# Designing an antibody Fv against a KTSC domain-containing protein

The target is a KTSC domain-containing protein from Methylomonas: MQMQAVKSSTIEVVGYDKDSRKMRVAFKDRPVQEFCHVPEQLFSDFLKARSKNRFYKRHLQNLFPC

The starting Fv, numbered sequentially along each chain: VH: EVQLVESGGGLVQPGGSLRLSCAASGYTFSSFFMHWVRQAPGKGLEWIGGILPIEGLTIFSPKFKGRFTISADTSKNTAYLQMNSLRAEDTAVYYCARLPQRRLKAYWGQGTLVTVSS VL: DIQMTQSPSSLSASVGDRVTITCRASSSVSDSDLHWYQQKPGKAPKLLIYSATNLQSGVPSRFSGSRSGTDFTLTISSLQPEDFATYYCQQRDSSTLRVTFGQGTKVEIK

Structure prediction before any mutation:
Amino acid sequence: MQMQAVKSSTIEVVGYDKDSRKMRVAFKDRPVQEFCHVPEQLFSDFLKARSKNRFYKRHLQNLFPC
Amino acid sequence: EVQLVESGGGLVQPGGSLRLSCAASGYTFSSFFMHWVRQAPGKGLEWIGGILPIEGLTIFSPKFKGRFTISADTSKNTAYLQMNSLRAEDTAVYYCARLPQRRLKAYWGQGTLVTVSS
Amino acid sequence: DIQMTQSPSSLSASVGDRVTITCRASSSVSDSDLHWYQQKPGKAPKLLIYSATNLQSGVPSRFSGSRSGTDFTLTISSLQPEDFATYYCQQRDSSTLRVTFGQGTKVEIK
Repeated sequence: MQMQAVKSSTIEVVGYDKDSRKMRVAFKDRPVQEFCHVPEQLFSDFLKARSKNRFYKRHLQNLFPC
Repeated sequence: EVQLVESGGGLVQPGGSLRLSCAASGYTFSSFFMHWVRQAPGKGLEWIGGILPIEGLTIFSPKFKGRFTISADTSKNTAYLQMNSLRAEDTAVYYCARLPQRRLKAYWGQGTLVTVSS
Repeated sequence: DIQMTQSPSSLSASVGDRVTITCRASSSVSDSDLHWYQQKPGKAPKLLIYSATNLQSGVPSRFSGSRSGTDFTLTISSLQPEDFATYYCQQRDSSTLRVTFGQGTKVEIK
């Protein structure tokens, strides 16, 4: 999937594949996390979030297991 | 403990090619950027590029894009630097490194010497 | 790309002197993206200071890092004979993910 840089204190790059509905989050100092069955709108909202770390914790962490 | 071991350096003729390897152990290789940095004799450190192995995402210094490529094999925990069309000015010690980010500790290999000479 | 201008390019000092080395960024760099290394001849670089101000484990407390605007400073409070080395700053541009080293500062002991 295509990865893009984001402005965040904790997150380096992120990517989403709309066909597989998978999302990946690469952190600066933690292992990469993968999420499954992620709606495209949720990824769009993540990209718009003022704090991507807070968005991750509230809306992604432990909510879209593979 | 984290270890990085470069290999593949040596003497090569101008115009030749060489592939360097960086074998990594002691951490989740696929999840963190691995960087190549070189140092010509008596000169400063020069960043070549890096790779995020799980995605194969590469980033390059504009100077090196085109002649050098970076790849990784996550099944072997190994990153590679492919160098083509080598010139005398490419003579340097080549390091692989995991560079610091937030709490991520830095690690460097001991370097491998590449000499480009007739 | 962000340019890092390191100064001075070299200096000579006596044991016990206070030494300062500066890296100036061409644009804003986060503290978390600026690091300092020591390199001795024939050795890989050794991390001294990470995230602008944090002393790496095992590094003597005479080393410190600070920031004023786009100027980042490495200080050796009392120079020792083993501090003869070349020092580099290193930054990462968070938008491009590209890395830049300063050109280095060679510290010679008189």

All structures and outcomes here come from computer prediction, and none from measurement.

1. VL Leu97, in CDR-L3, rests against the target's Ala5 and Glu12. Is the L97M variant predicted to bind more strongly than the reference, meaning the best design so far? No, it appears to bind more weakly. The model cannot place it with confidence, perhaps because flexible methionine fills this spot less well than branched leucine.

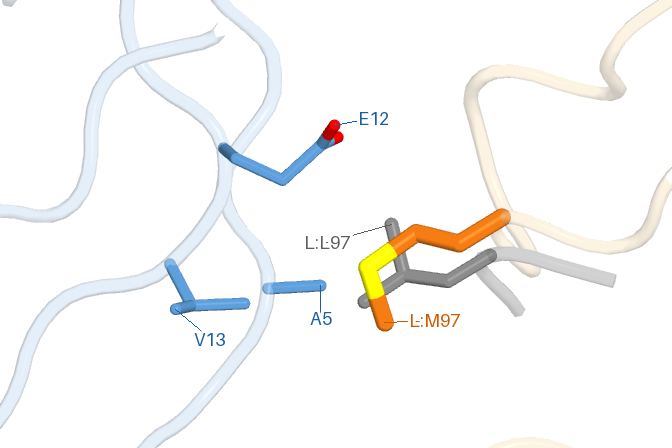
VL L97M near the target's Ala5, Glu12 and Val13, with the old side chain gray, the new one orange and target residues blue. Throughout, dashed lines are the polar contacts of just the one model drawn; a bond that most other predictions lack is treated as absent in the text.

2. VH Ser31, in CDR-H1, touches the target's Pro31 and Val32 and hydrogen-bonds to the Val32 backbone. What is the predicted verdict on S31Y: tighter, looser or the same binding? Much looser. No dependable arrangement emerges, and an aromatic ring is probably too large so close to the target's main chain.

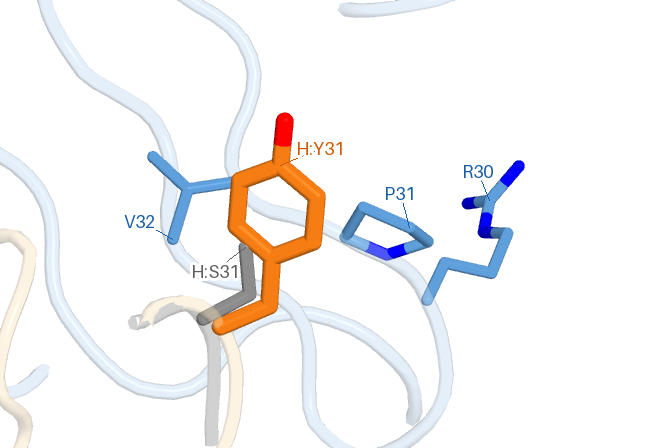
VH S31Y, laid onto the earlier design's pose, near the target's Arg30, Pro31 and Val32.

3. At the same serine, beside the target's Pro31 and Val32, should VH S31T be avoided? Yes, predicted binding drops sharply. Threonine keeps the hydroxyl, yet the complex becomes uncertain. Its extra methyl, branching next to the backbone, may be enough to crowd the site.

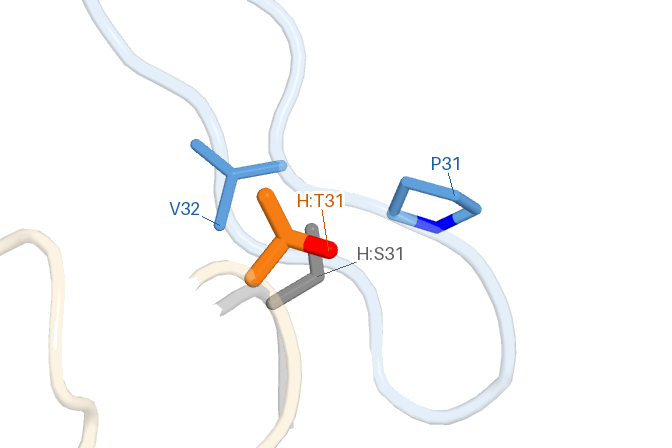
VH S31T near the target's Pro31 and Val32.

4. Back at the leucine against the target's Ala5 and Glu12, which better describes VL L97V: a stronger predicted binder than the reference, or a weaker one? A far weaker one, with no reliable placement. Valine is shorter than leucine and methionine differently shaped, so the fit seems to depend on more than hydrophobicity.

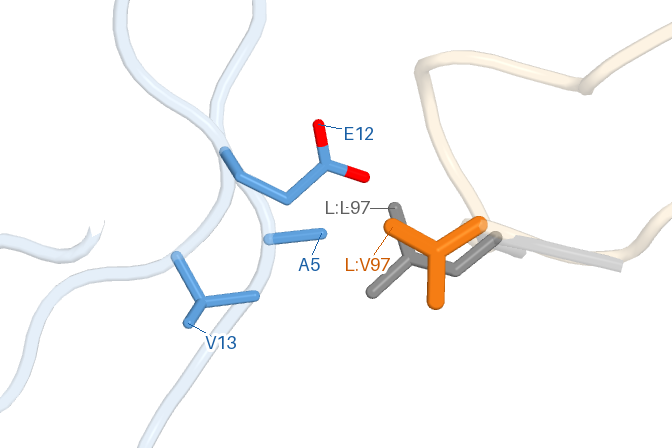
VL L97V near the target's Ala5, Glu12 and Val13.

5. VH Ile54, in CDR-H2, makes a nonpolar contact with the target's Val32. Is the I54K variant predicted to bind more strongly? No, it appears to bind far more weakly. The model finds no convincing complex. Lysine would bring a positive charge to a hydrophobic contact near the target's Arg24, a likely mismatch with both residues.

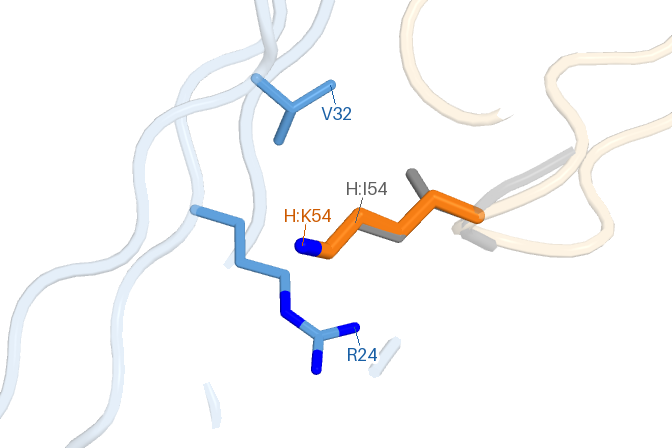
VH I54K near the target's Arg24 and Val32.

6. VH Ser31's partners, the target's Pro31 and Val32, are both nonpolar. Does S31L make predicted binding tighter, looser or the same? Much looser, and the binding geometry is left unresolved. Three larger residues have now fared badly here, suggesting that space matters more than matching hydrophobic neighbours.

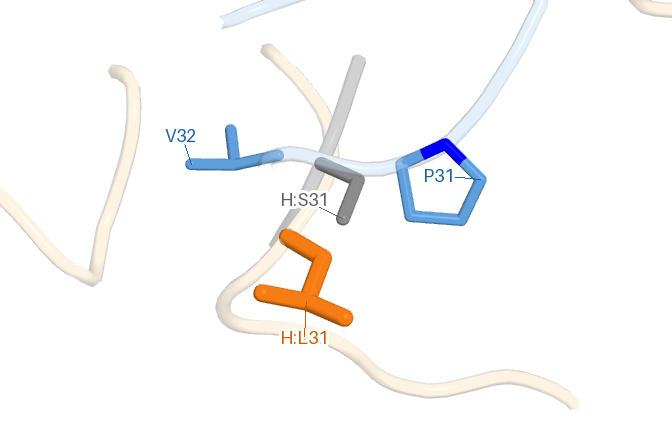
VH S31L near the target's Pro31 and Val32.

7. VL Ser95, in CDR-L3, only grazes the target's Ala5. Should S95F be avoided? Not necessarily; it is predicted to be roughly neutral. Phenylalanine likewise just brushes Ala5, so the ring seems to find little surface to cover. The reference keeps its serine.

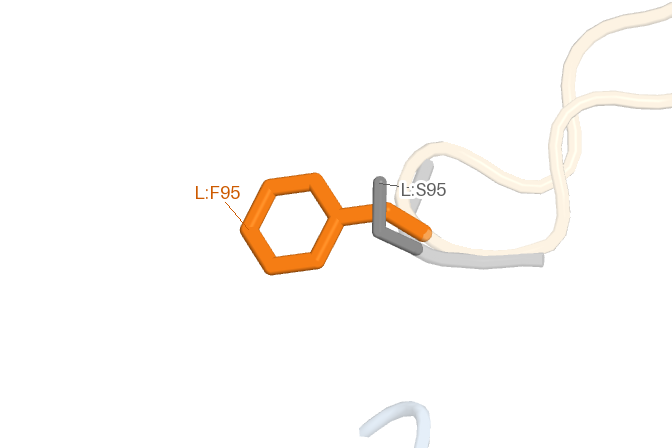
VL S95F, with no target residue close enough to draw.

8. VH Arg102, in CDR-H3, lies against the target's Thr10 and Asp29 and forms a salt bridge with the latter. Is R102Y expected to be a stronger binder than the reference, or a weaker one? A much weaker one. Without a trustworthy structure the cause is unclear, but a rigid ring may not fit where arginine can bend.

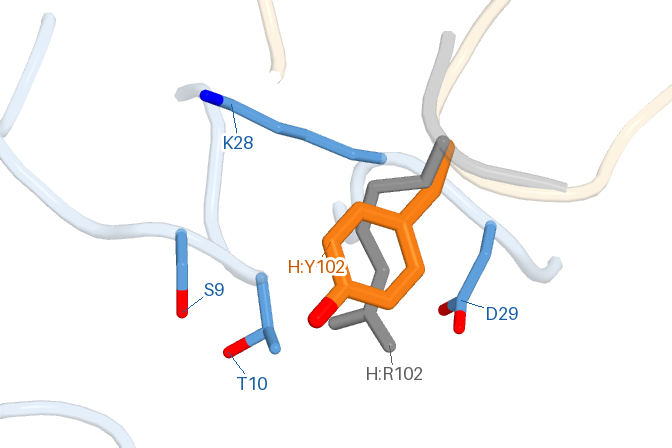
VH R102Y near the target's Ser9, Thr10, Lys28 and Asp29.

9. VH Gln101, in CDR-H3, hydrogen-bonds to the target's Glu12 and leans on its Lys28. Is the Q101S variant predicted to bind more strongly? Yes, it appears to, and it becomes the reference. Serine still touches Lys28 and trades the Glu12 bond for one to the Lys28 backbone. Elsewhere, VH Ile54 gains contact with the target's Arg24, and VH Glu55 hydrogen-bonds to the target's Met1 backbone. The shorter side chain may let the Fv settle more snugly.

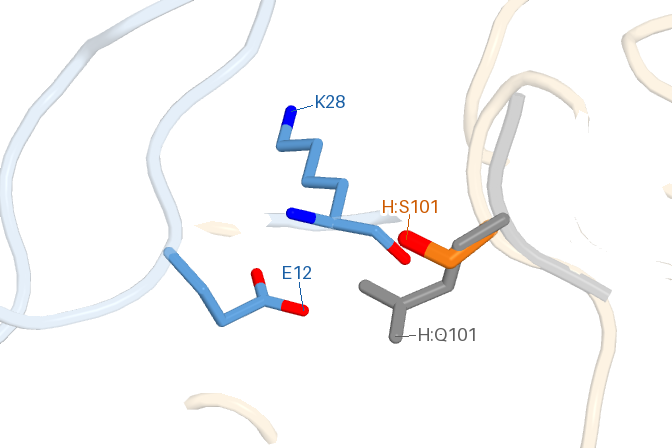
VH Q101S near the target's Glu12 and Lys28.

10. VH Leu57, in CDR-H2, sits against the target's Val13. What is the predicted verdict on L57Y: tighter, looser or the same? Looser. Tyrosine keeps Val13 and also reaches the target's Met3, but VH Ile54 loses the target's Val32. The ring may nudge the loop aside, costing more than it adds.

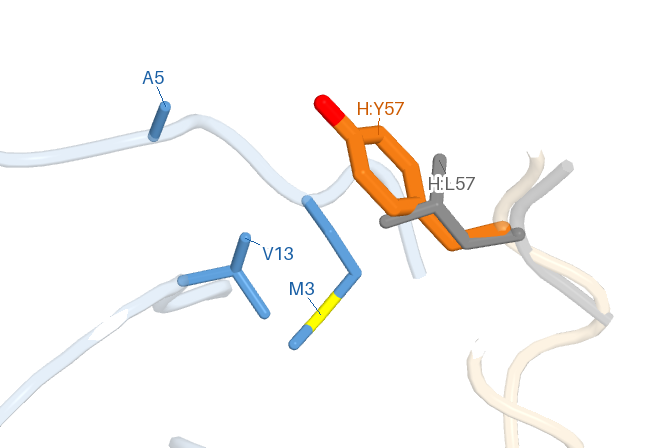
VH L57Y near the target's Met3, Ala5 and Val13.

11. VH Arg102 touches the target's Thr10 and pairs with its Asp29. Should R102L be avoided? Not necessarily; predicted binding is about the same, and the reference stands. Leucine lies against the target's Lys28 and Asp29, while the salt bridge and VH Arg103's backbone hydrogen bond to Asp29 disappear. The new packing may compensate, so a charge here seems dispensable.

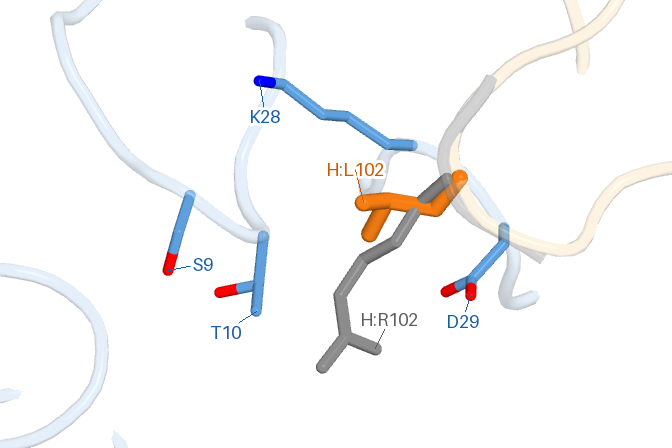
VH R102L near the target's Ser9, Thr10, Lys28 and Asp29.

12. VH Leu104, in CDR-H3, also contacts the target's Asp29. Which better describes L104I: a stronger predicted binder, or a weaker one? A far weaker one. Isoleucine still touches Asp29, but the contacts that came with Q101S, to the target's Arg24 and the backbones of Met1 and Lys28, are all lost. Moving the branch closer to the backbone may shift the loop and tilt the Fv.

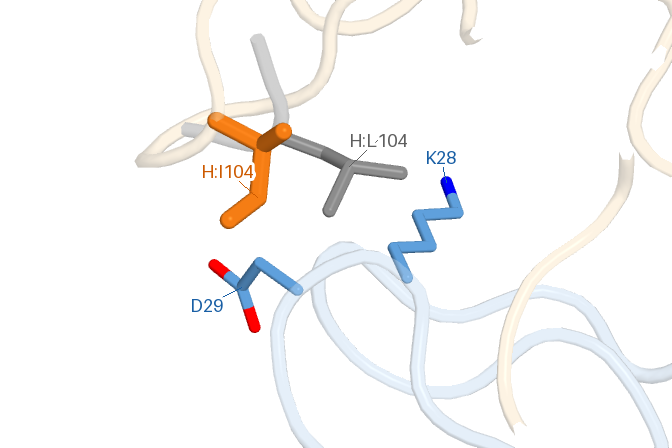
VH L104I near the target's Lys28 and Asp29.

13. VH Ser31 meets the target's Pro31 and Val32. Is the S31D variant predicted to bind more strongly? No, it appears weaker, though the fall is milder than with the other substitutions here. Aspartate preserves both contacts and the hydrogen bond to the Val32 backbone. Farther away, changes are mixed: VL Asp33 gains a salt bridge to the target's Lys28, VH Arg102 loses the target's Thr10, and VL Leu97 moves from the target's Glu12 to Val13. These shifts don't clearly explain the drop.

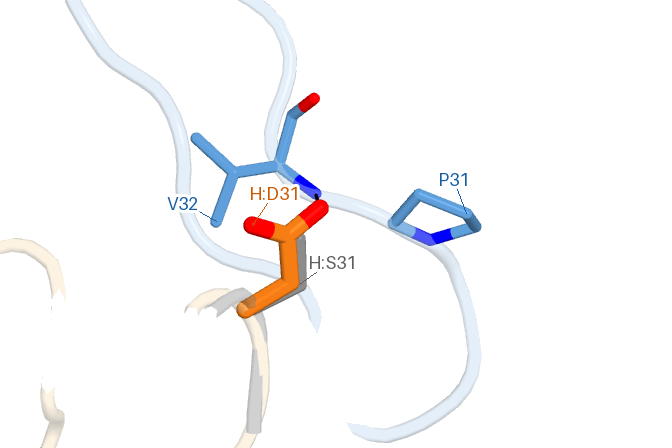
VH S31D near the target's Pro31 and Val32.

14. VH Arg103, in CDR-H3, touches the target's Asp29 and hydrogen-bonds to it through its own backbone. With R103E, is predicted binding tighter, looser or the same? Much looser. The model cannot settle on a complex. Although the hydrogen bond uses the main chain, a negative side chain would probably repel Asp29.

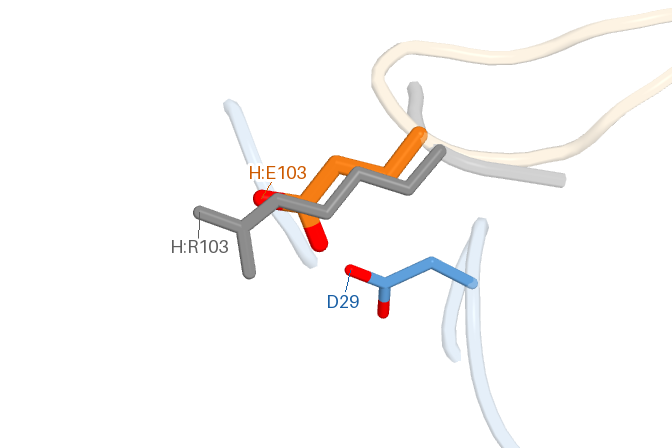
VH R103E near the target's Asp29.

15. VH Phe32, in CDR-H1, covers the target's Asp29, Arg30 and Pro31. Should F32Q be avoided? Yes, predicted binding falls steeply, and the Fv's position becomes doubtful. Flexible, polar glutamine likely cannot replace the broad, flat face that the ring offers this loop.

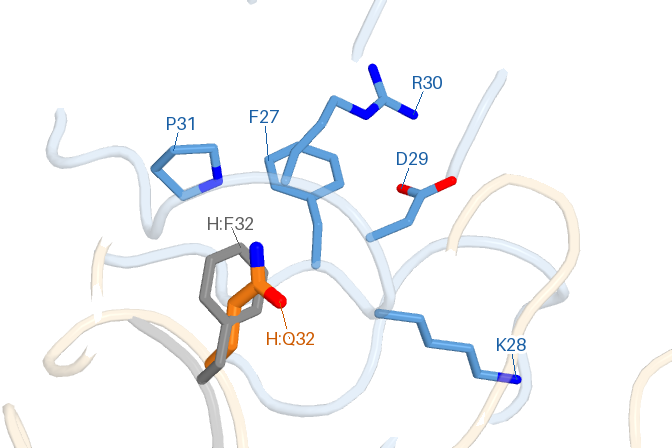
VH F32Q near the target's loop from Phe27 to Pro31.

16. VH Arg102 contacts the target's Thr10 and makes its salt bridge to Asp29. Is R102K expected to be a stronger binder than the reference, or a weaker one? A much weaker one. Lysine touches both residues but forms no salt bridge. That loss alone cannot explain the result, since leucine was tolerated. Lysine may carry an unpaired charge while missing leucine's packing on the target's Lys28.

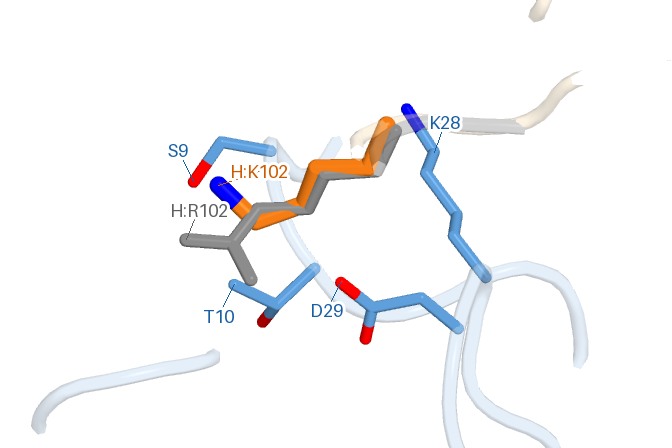
VH R102K near the target's Ser9, Thr10, Lys28 and Asp29.

17. VH Phe33, in CDR-H1, makes only glancing contact with the target's Glu12. Is the F33Y variant predicted to bind more strongly? No, it appears far weaker, and no credible binding mode is found. So faint a contact doesn't explain this, though the added hydroxyl may lack room.

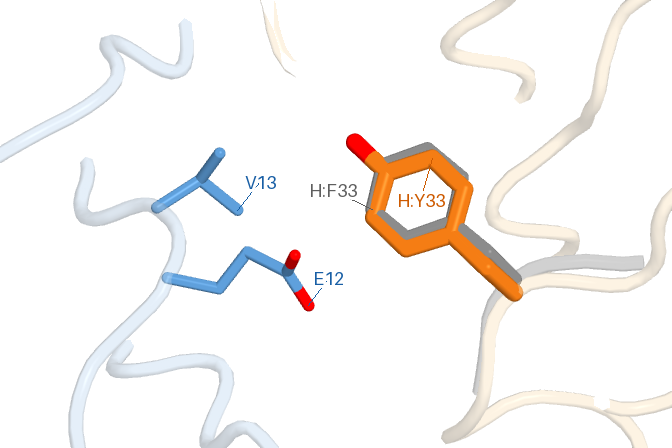
VH F33Y near the target's Glu12 and Val13.

18. VH Pro100, in CDR-H3, has no consistent contact with the target. What is the predicted verdict on P100A: tighter, looser or the same? Tighter, and it becomes the reference. Alanine makes no lasting contact either, but the surroundings of the target's Lys28 change. VH Arg102 now lies against it, VL Ser32 hydrogen-bonds to it, VL Asp33 forms a salt bridge with it, and the like-charged VL Arg92 is no longer close. Removing proline's backbone constraint plausibly allows this rearrangement.

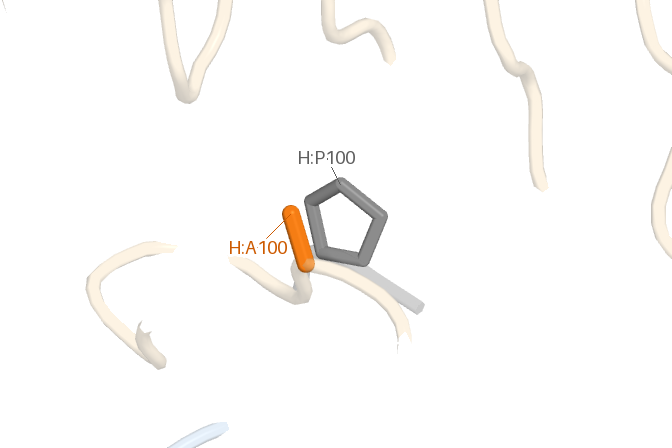
VH P100A, with no target residue close enough to draw.

The best design carries VH Q101S and P100A. It is predicted to bind far better than the start, with moderate confidence in the modelled interface.

Its sequence: VH: EVQLVESGGGLVQPGGSLRLSCAASGYTFSSFFMHWVRQAPGKGLEWIGGILPIEGLTIFSPKFKGRFTISADTSKNTAYLQMNSLRAEDTAVYYCARLASRRLKAYWGQGTLVTVSS VL: DIQMTQSPSSLSASVGDRVTITCRASSSVSDSDLHWYQQKPGKAPKLLIYSATNLQSGVPSRFSGSRSGTDFTLTISSLQPEDFATYYCQQRDSSTLRVTFGQGTKVEIK

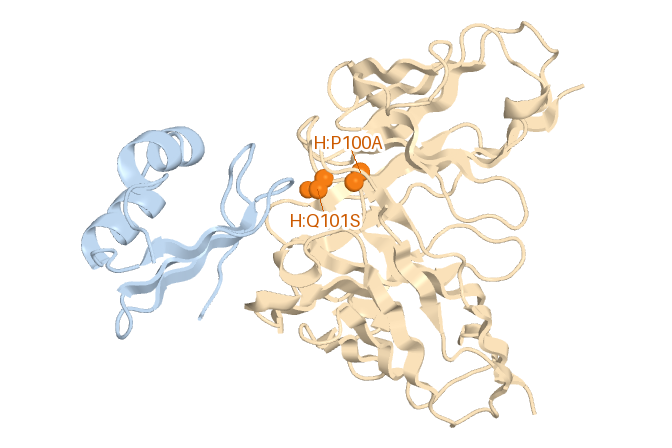
The final complex, with the target pale blue, the binder pale orange and the side chains that differ from the start as orange spheres.

So what does this target want? The predictions favor a close fit around its loop from Lys28 to Val32. That means a small serine at VH 31, an aromatic phenylalanine at VH 32 and a hydrophobic isoleucine at VH 54. In CDR-H3, they favor alanine at 100, serine at 101, arginine or leucine at 102, arginine at 103 and leucine at 104.

Around that loop, the modelled charges are complementary: VL Asp33 pairs with the target's Lys28, VL Arg92 with its Glu12 and VH Glu55 with its Arg24, although none of these binder positions was varied. Leucine is favored at VL 97, against the target's Ala5, Glu12 and Val13.

The predictions argue against added bulk at VH 31, 33 and 57, lysine at VH 54, lysine or tyrosine at VH 102, and an acid at VH 103. Even conservative swaps can be costly, while both predicted gains came from smaller CDR-H3 residues that seem to let other parts of the Fv engage.